Student: What is the target, and where does the binder sit?

Tutor: It is DNA distortion polypeptide 3, a modulator of plasmid transfer from Enterobacterales, or possibly one domain of it. The site spans an early helix and the helices and loops near its C-terminus. All structures and binding effects here are computed, not measured.

Student: The target sequence is MKYLVKEFINEKYTKAVNILKDNLKEHYHVFYCVRLSEILFPASEYGTEQFFSDFEKINSISLPVLVFDLKEGVPVIVISLDDVSYCDVLDEMDIDFMKCDSLAELLTSDKLDALFKD

The starting minibinder, our first working design, is SEARERRIERLAEENPEILSELEEFHGKFGERIEEAFREIARRLFGPEVVAPGFEHLPFYELAVLLLSVLSDEEQEEFLREFRKAAKEIEKQ

Backbone model:
Amino acid sequence: MKYLVKEFINEKYTKAVNILKDNLKEHYHVFYCVRLSEILFPASEYGTEQFFSDFEKINSISLPVLVFDLKEGVPVIVISLDDVSYCDVLDEMDIDFMKCDSLAELLTSDKLDALFKD
Amino acid sequence: SEARERRIERLAEENPEILSELEEFHGKFGERIEEAFREIARRLFGPEVVAPGFEHLPFYELAVLLLSVLSDEEQEEFLREFRKAAKEIEKQ
């Protein structure tokens, strides 16, 4: 065996993903550890210094938990269980952000009400 | 918030027997059962499950939310410890 499986996701985030999956409306999907460059692309002209600078910025940012709307094909909200993960690009692109201090906040926060099943 | 209340009611349907047992003890012993519940949850699962903001939730909502974030195995472990504490409270 040439490779080992590393601990990709801890128990806290595993629970968070499962809680969201169980409570979100059907057309929302939960992604863990997605780079911002997977969902955004620079609007600047390809091949320019500005383009590469913008791409390097979004490629350096890893999103902890991303709720994505599969029906509309757009990102909706980023959720973090840690102190750091907010970035100004989220505001610029009108992607919501939520910091949770505990797993139960996922179920009590008003930010997710419109996304949850009735 | 009505949306939150409906969510709590929906989640409560997942563990009706456990919640009935917790409510029975809470009815008999009140605040002592609440303190034991929070202490055991904190001890077994740590601050990531029981945040400071949970201190102000009604006991029923707290119980529903905690059970909703625990696996079946974690629920069994919690109940084992809770029943021990409840028996000690009954003796006092």
């Amino acid at each position: 065996m040439k490779y080992l499986v590393k601990e990709f996701i801890n128990e806290k985030y595993t629970k968070a993903v499962n809680i969201l999956k169980d409570n979100l409306k059907e057309h929302y999907h939960v992604f863990y550890c997605v780079r911002l460059s997977e969902i955004l692309f620079p609007a600047s002209e390809y091949g320019t210094e500005q383009f590469f600078s913008d791409f390097e910025k979004i490629n350096s940012i890893s999103l902890p938990v991303l709720v994505f709307d599969l029906k509309e094909g757009v990102p909706v909200i980023v959720i973090s269980l840690d102190d750091v993960s907010y970035c100004d690009v989220l505001d610029e692109m009108d992607i919501d952000f939520m910091k949770c201090d505990s797993l139960a906040e996922l179920l009590t926060s008003d930010k997710l009400d419109a996304l949850f099943k009735d | 918030s009505e949306a939150r209340e409906r969510r709590i009611e929906r989640l409560a349907e997942e563990n009706p027997e456990i919640l009935s047992e917790l409510e029975e003890f809470h009815g008999k012993f009140g605040e002592r059962i609440e303190e034991a519940f929070r202490e055991i949850a904190r001890r077994l699962f740590g601050p990531e499950v029981v945040a400071p903001g949970f201190e102000h939730l009604p006991f029923y909502e707290l119980a529903v939310l905690l059970l909703s974030v625990l696996s079946d195995e974690e629920q069994e472990e919690f109940l084992r410890e809770f029943r021990k504490a409840a028996k000690e409270i009954e003796k006092q």

What happens to binding if the binder's Ala51 goes to Trp and Glu74 to Pro?

Tutor: It likely goes down, and the pose becomes uncertain. Loop residue Ala51 only grazes the target's Ser102, so tryptophan may not fit. Proline also removes Glu74's salt bridge to target Lys15.

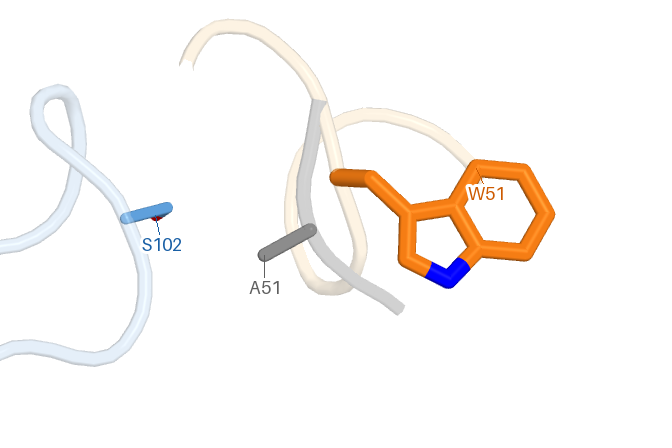
Ala51 to Trp near Ser102, with the old side chain gray, the new one orange and target residues blue. Each close-up shows one of several predicted models, with close polar atoms joined by dashes; a bond that most other predictions lack is treated as absent in the text.

Student: True or false: with Arg7 to Pro and Glu48 to Leu, the binder falls behind the working design.

Tutor: True, predicted binding is far weaker, with no reliable pose. Arg7, in helix 1, hydrogen-bonds to the target's Leu107 backbone, packs against Leu107 and Phe116, and pairs with Asp113. Proline loses that reach and may distort the helix. Glu48's packing against target Lys12 may suffer too.

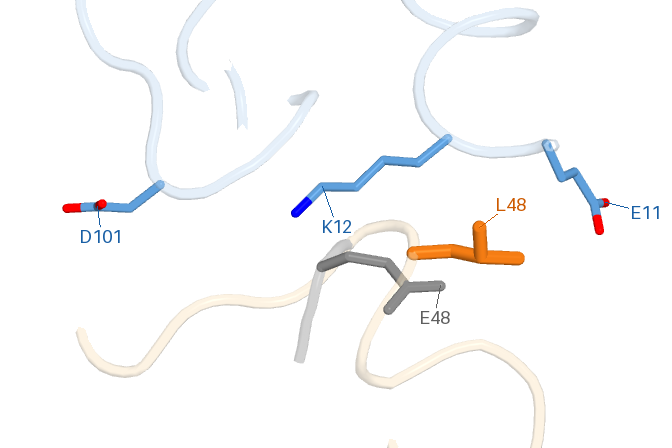
Glu48 to Leu, with target Glu11, Lys12 and Asp101.

Student: What do Arg4 to His and Arg7 to Val do to the strength of the complex?

Tutor: They weaken it greatly in the prediction, leaving the pose unresolved. Arg4 rests on target Thr108, and histidine may fit differently. Valine is short and uncharged, so it cannot reproduce Arg7's polar bonds.

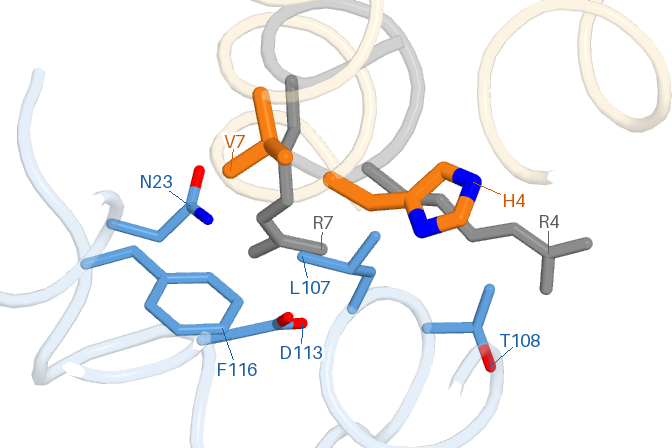
Arg4 to His and Arg7 to Val, with target Leu107, Thr108, Asp113 and Phe116.

Student: Would the variant with Arg7 to Lys and Leu11 to Gln bind less well than the working design?

Tutor: Yes, it is expected to bind far less well, without a dependable pose. Lysine keeps the charge but lacks arginine's flat, multi-donor tip. Glutamine puts a polar group where Leu11 meets target Leu107. Either could be responsible.

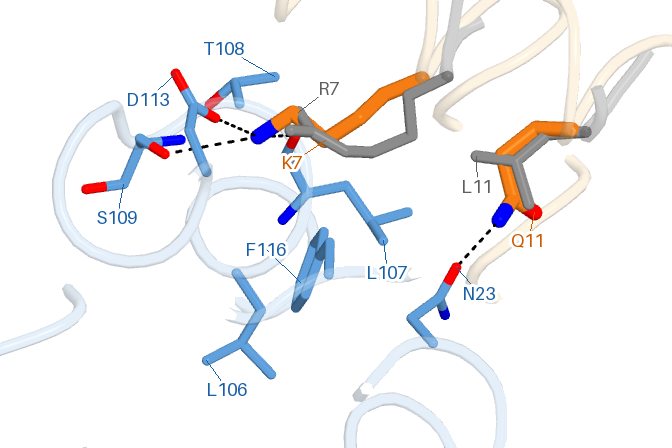
Arg7 to Lys and Leu11 to Gln, with target Leu107, Asp113 and Phe116.

Student: What happens if we go with Arg7 to Met and Ser68 to Ile?

Tutor: Predicted binding gets much weaker, and the placement is unclear. Methionine offers length but no salt bridge. Ser68, in helix 4, just brushes target Leu107, and branched isoleucine may crowd that spot.

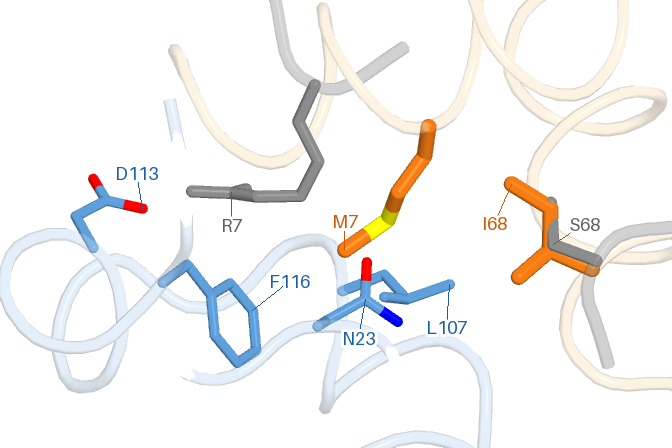
Arg7 to Met and Ser68 to Ile, laid onto the earlier design's pose, with target Leu107, Asp113 and Phe116.

Student: What happens to binding in the variant with Arg10 to Thr and Val69 to Trp?

Tutor: It likely drops sharply, and no clear pose emerges. Threonine is probably too short for Arg10's hydrogen bond to target Asn23. Val69 nestles against the target's Ile19 and Leu103, where tryptophan may be too large.

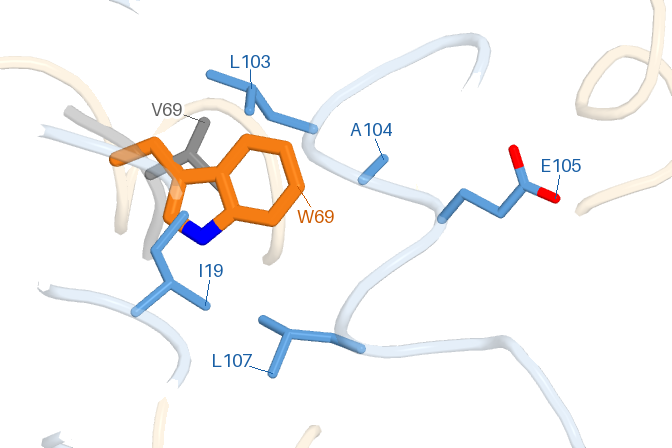
Val69 to Trp, with target Ile19, Leu103 and Leu107.

Student: True or false: Val49 to Leu with Ser68 to Leu binds less well than the working design.

Tutor: True, far less well by prediction, with the pose in doubt. Val49 lightly touches the target's Ser102 and Ala104, and such faint contacts explain little. This is another larger residue at binder position 68, so crowding there is plausible but unproven.

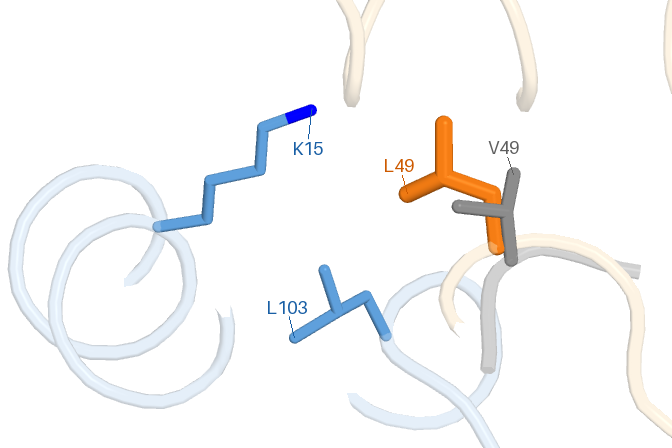
Val49 to Leu, with target Lys15 and Leu103.

Student: What do Gly53 to Ser and Phe54 to Met do to the complex?

Tutor: They are predicted to strengthen it, so this becomes the working design. Loop position 53 makes no steady contact either way. Phe54 packs against target Ala104, while Met54 also reaches Glu105 and Thr108, perhaps because it is flexible. The binder's Val49 and Ala51 gain backbone hydrogen bonds to target Ala104 and Ser102, respectively, suggesting a better-seated loop.

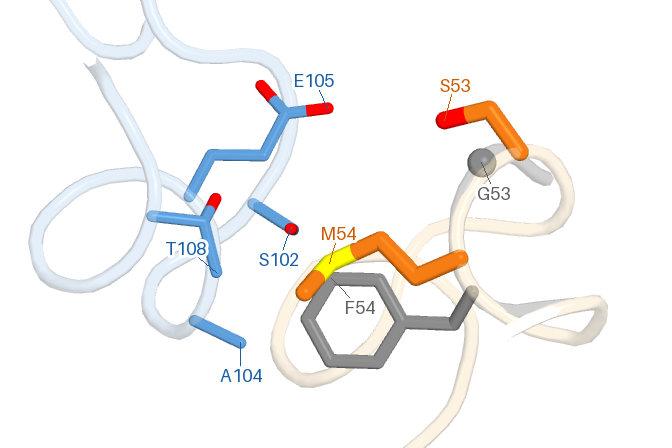
Gly53 to Ser and Phe54 to Met, with target Ser102, Ala104, Glu105 and Thr108.

Student: Would Arg4 to Lys with Glu74 to Gln bind less well than this working design?

Tutor: Yes, the modelled binding is far poorer, with no trustworthy pose. Lysine might still rest on target Thr108, but neutral glutamine cannot keep Glu74's salt bridge to target Lys15. That seems the likelier cost.

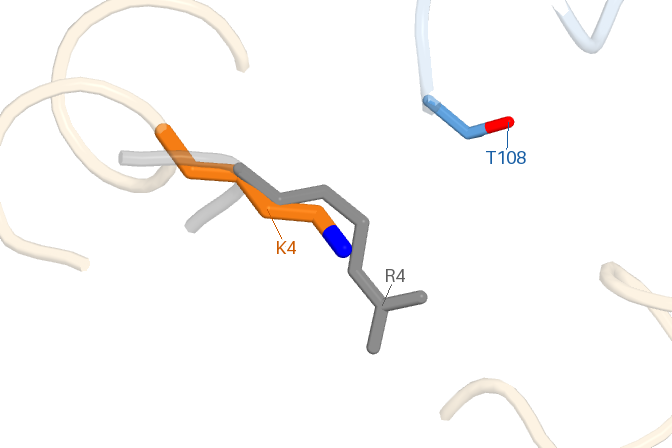
Arg4 to Lys, with target Thr108.

Student: What if we go with Val49 to Tyr and Ala51 to Ser?

Tutor: Predicted binding improves, and both replacements carry forward. Tyr49 keeps the backbone bond to target Ala104 and adds packing against Lys15, whose long carbon chain suits an aromatic ring. Ser51 keeps the bond to target Ser102 and adds one to Glu105. The binder's Val69 also gains a backbone bond to target Lys15.

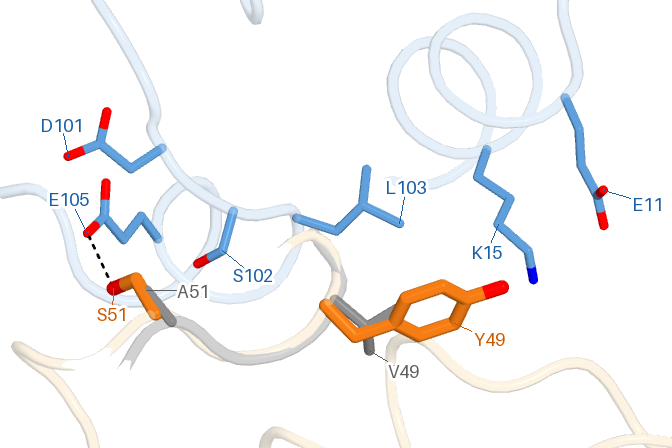
Val49 to Tyr and Ala51 to Ser, with target Lys15, Ser102 and Glu105.

Student: What happens to binding with Arg6 to Glu and Glu74 to Asp?

Tutor: It likely falls steeply, and the pose is undetermined. Arg6 has no steady contact, though reversing its charge could still matter. Aspartate is shorter than Glu74 and may miss target Lys15 while remaining near the like-charged Glu11.

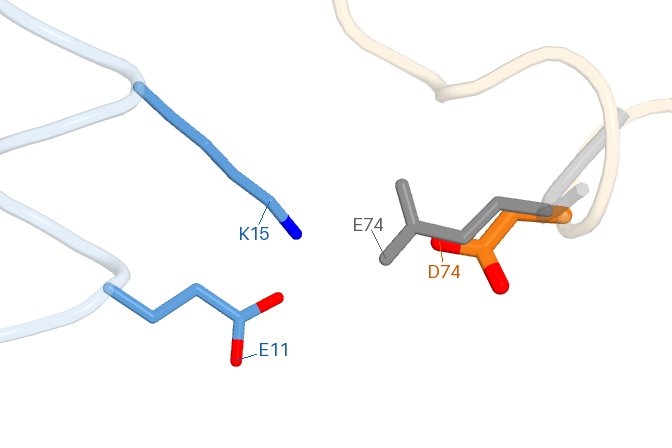
Glu74 to Asp, with target Glu11 and Lys15.

Student: True or false: Glu48 to Gln with Ser53 to Lys binds less well than the working design.

Tutor: True, it is predicted to bind less well. Gln48 keeps the backbone bond to target Leu103 and packs against Lys12. Where Ser53 skims target Glu105, Lys53 forms salt bridges to it and Asp101. However, the Ser51 bond to target Glu105 and the Val69 bond to target Lys15 disappear. New salt bridges need not mean a net gain.

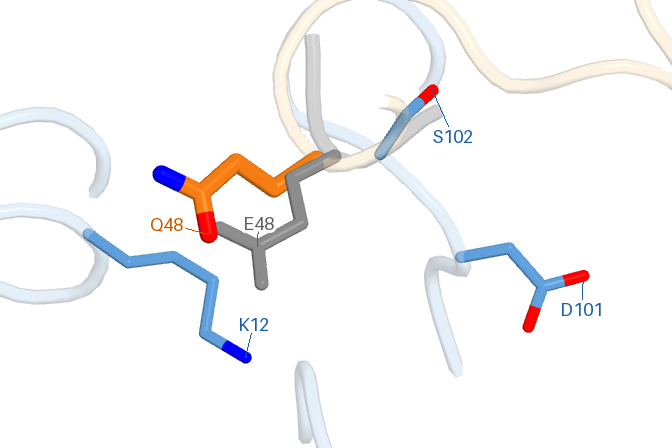
Glu48 to Gln, with target Lys12, Asp101 and Ser102.

Student: What do Arg10 to Asn and Glu74 to Arg do to the complex?

Tutor: They weaken it severely in the prediction, which finds no firm pose. Asparagine may fall short of target Asn23, and Arg74 puts a positive charge where target Lys15 had a negative partner.

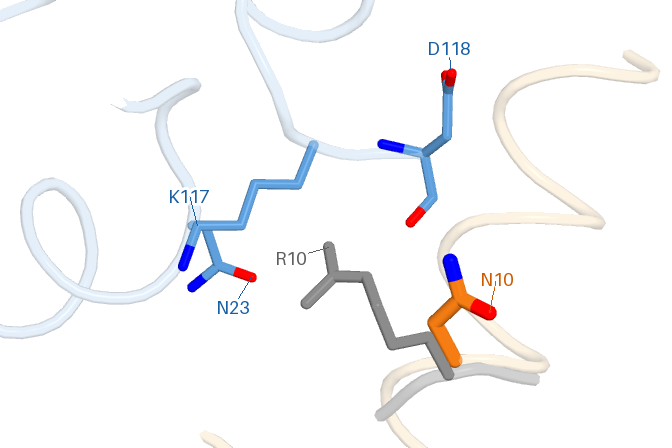
Arg10 to Asn, with target Asn23, Lys117 and Asp118.

Student: Would Arg4 to Leu with Glu5 to Ala bind less well than the working design?

Tutor: No, it is expected to bind better, and it takes over as the working design. By now Arg4 only grazes target Thr108, whereas Leu4 packs against it, plausibly suiting threonine's methyl group. Position 5 has no steady contact, though alanine may stabilize the helix. The same Ser51 and Val69 bonds vanish here too, so their loss alone probably doesn't explain the Gln48 and Lys53 result.

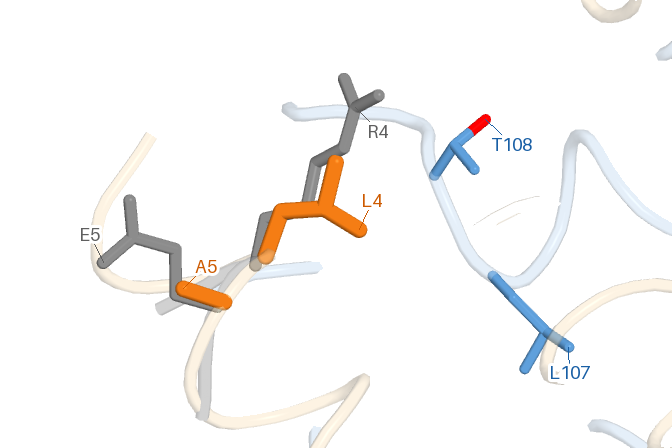
Arg4 to Leu and Glu5 to Ala, with target Leu107 and Thr108.

Student: What if we go with Arg7 to Tyr and Ser71 to Arg?

Tutor: Predicted binding gets weaker. Tyr7 still packs against target Leu107 but loses the backbone bond and the contacts with Asp113 and Phe116. Arg71 leans on target Lys15, which loop residue Ser71 hardly reaches. The binder's Arg6 picks up the Asp113 salt bridge, but Leu11 loses target Leu107 and Met54 loses target Thr108. The gains apparently don't compensate.

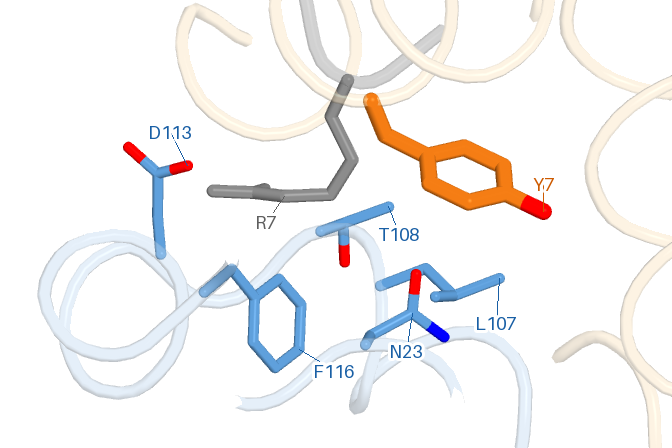
Arg7 to Tyr, with target Leu107, Asp113 and Phe116.

Student: What happens to binding with Val50 to Leu and Leu65 to Ala?

Tutor: It likely goes up, and both are kept. Leu50, like valine, only brushes the target's Ser102 and Ala104. Ala65, in helix 4, trades leucine's packing against target Leu107 and Thr108 for light contact. Yet the binder's Glu48, Ser51 and Met54 gain packing against target Lys12, Asp101 and Glu105, respectively. Less bulk may let the loop settle closer, though neither replacement is tested alone.

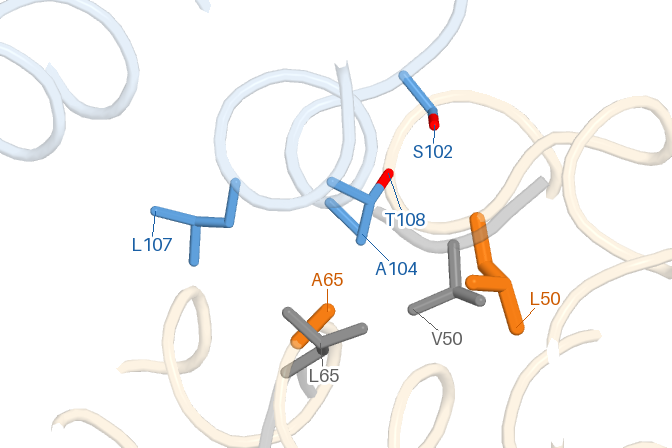
Val50 to Leu and Leu65 to Ala, with target Ser102, Ala104, Leu107 and Thr108.

Student: Which design is best overall?

Tutor: That last variant, which has a confident pose and is predicted to bind far better than the start. Its sequence is SEALARRIERLAEENPEILSELEEFHGKFGERIEEAFREIARRLFGPEYLSPSMEHLPFYELAVALLSVLSDEEQEEFLREFRKAAKEIEKQ

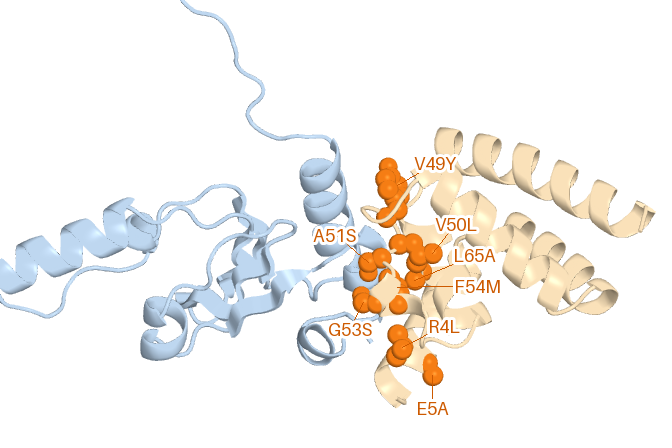
The final complex, with the target pale blue, the binder pale orange and side chains that differ from the start as orange spheres.

Student: So what does this target want from a binder?

Tutor: The predictions favor keeping Arg7 against the target's Leu107, Asp113 and Phe116, Arg10 beside its Asn23, and Glu74 paired with its Lys15. They favor nonpolar packing from Leu4 on target Thr108, Leu11 on target Leu107, and compact Val69 against target Ile19 and Leu103, with a small Ala65 nearby.

In the loop, they favor backbone bonds from Glu48, Tyr49 and Ser51 to the target's Leu103, Ala104 and Ser102, respectively. Tyr49's ring covers target Lys15, and flexible Met54 spans target Ala104, Glu105 and Thr108.

They argue against replacing Arg7, Arg10 or Glu74, against proline in the contacting helices, and against bulk at binder positions 51, 68 and 69. Since the replacements all come in pairs, each preference remains an inference.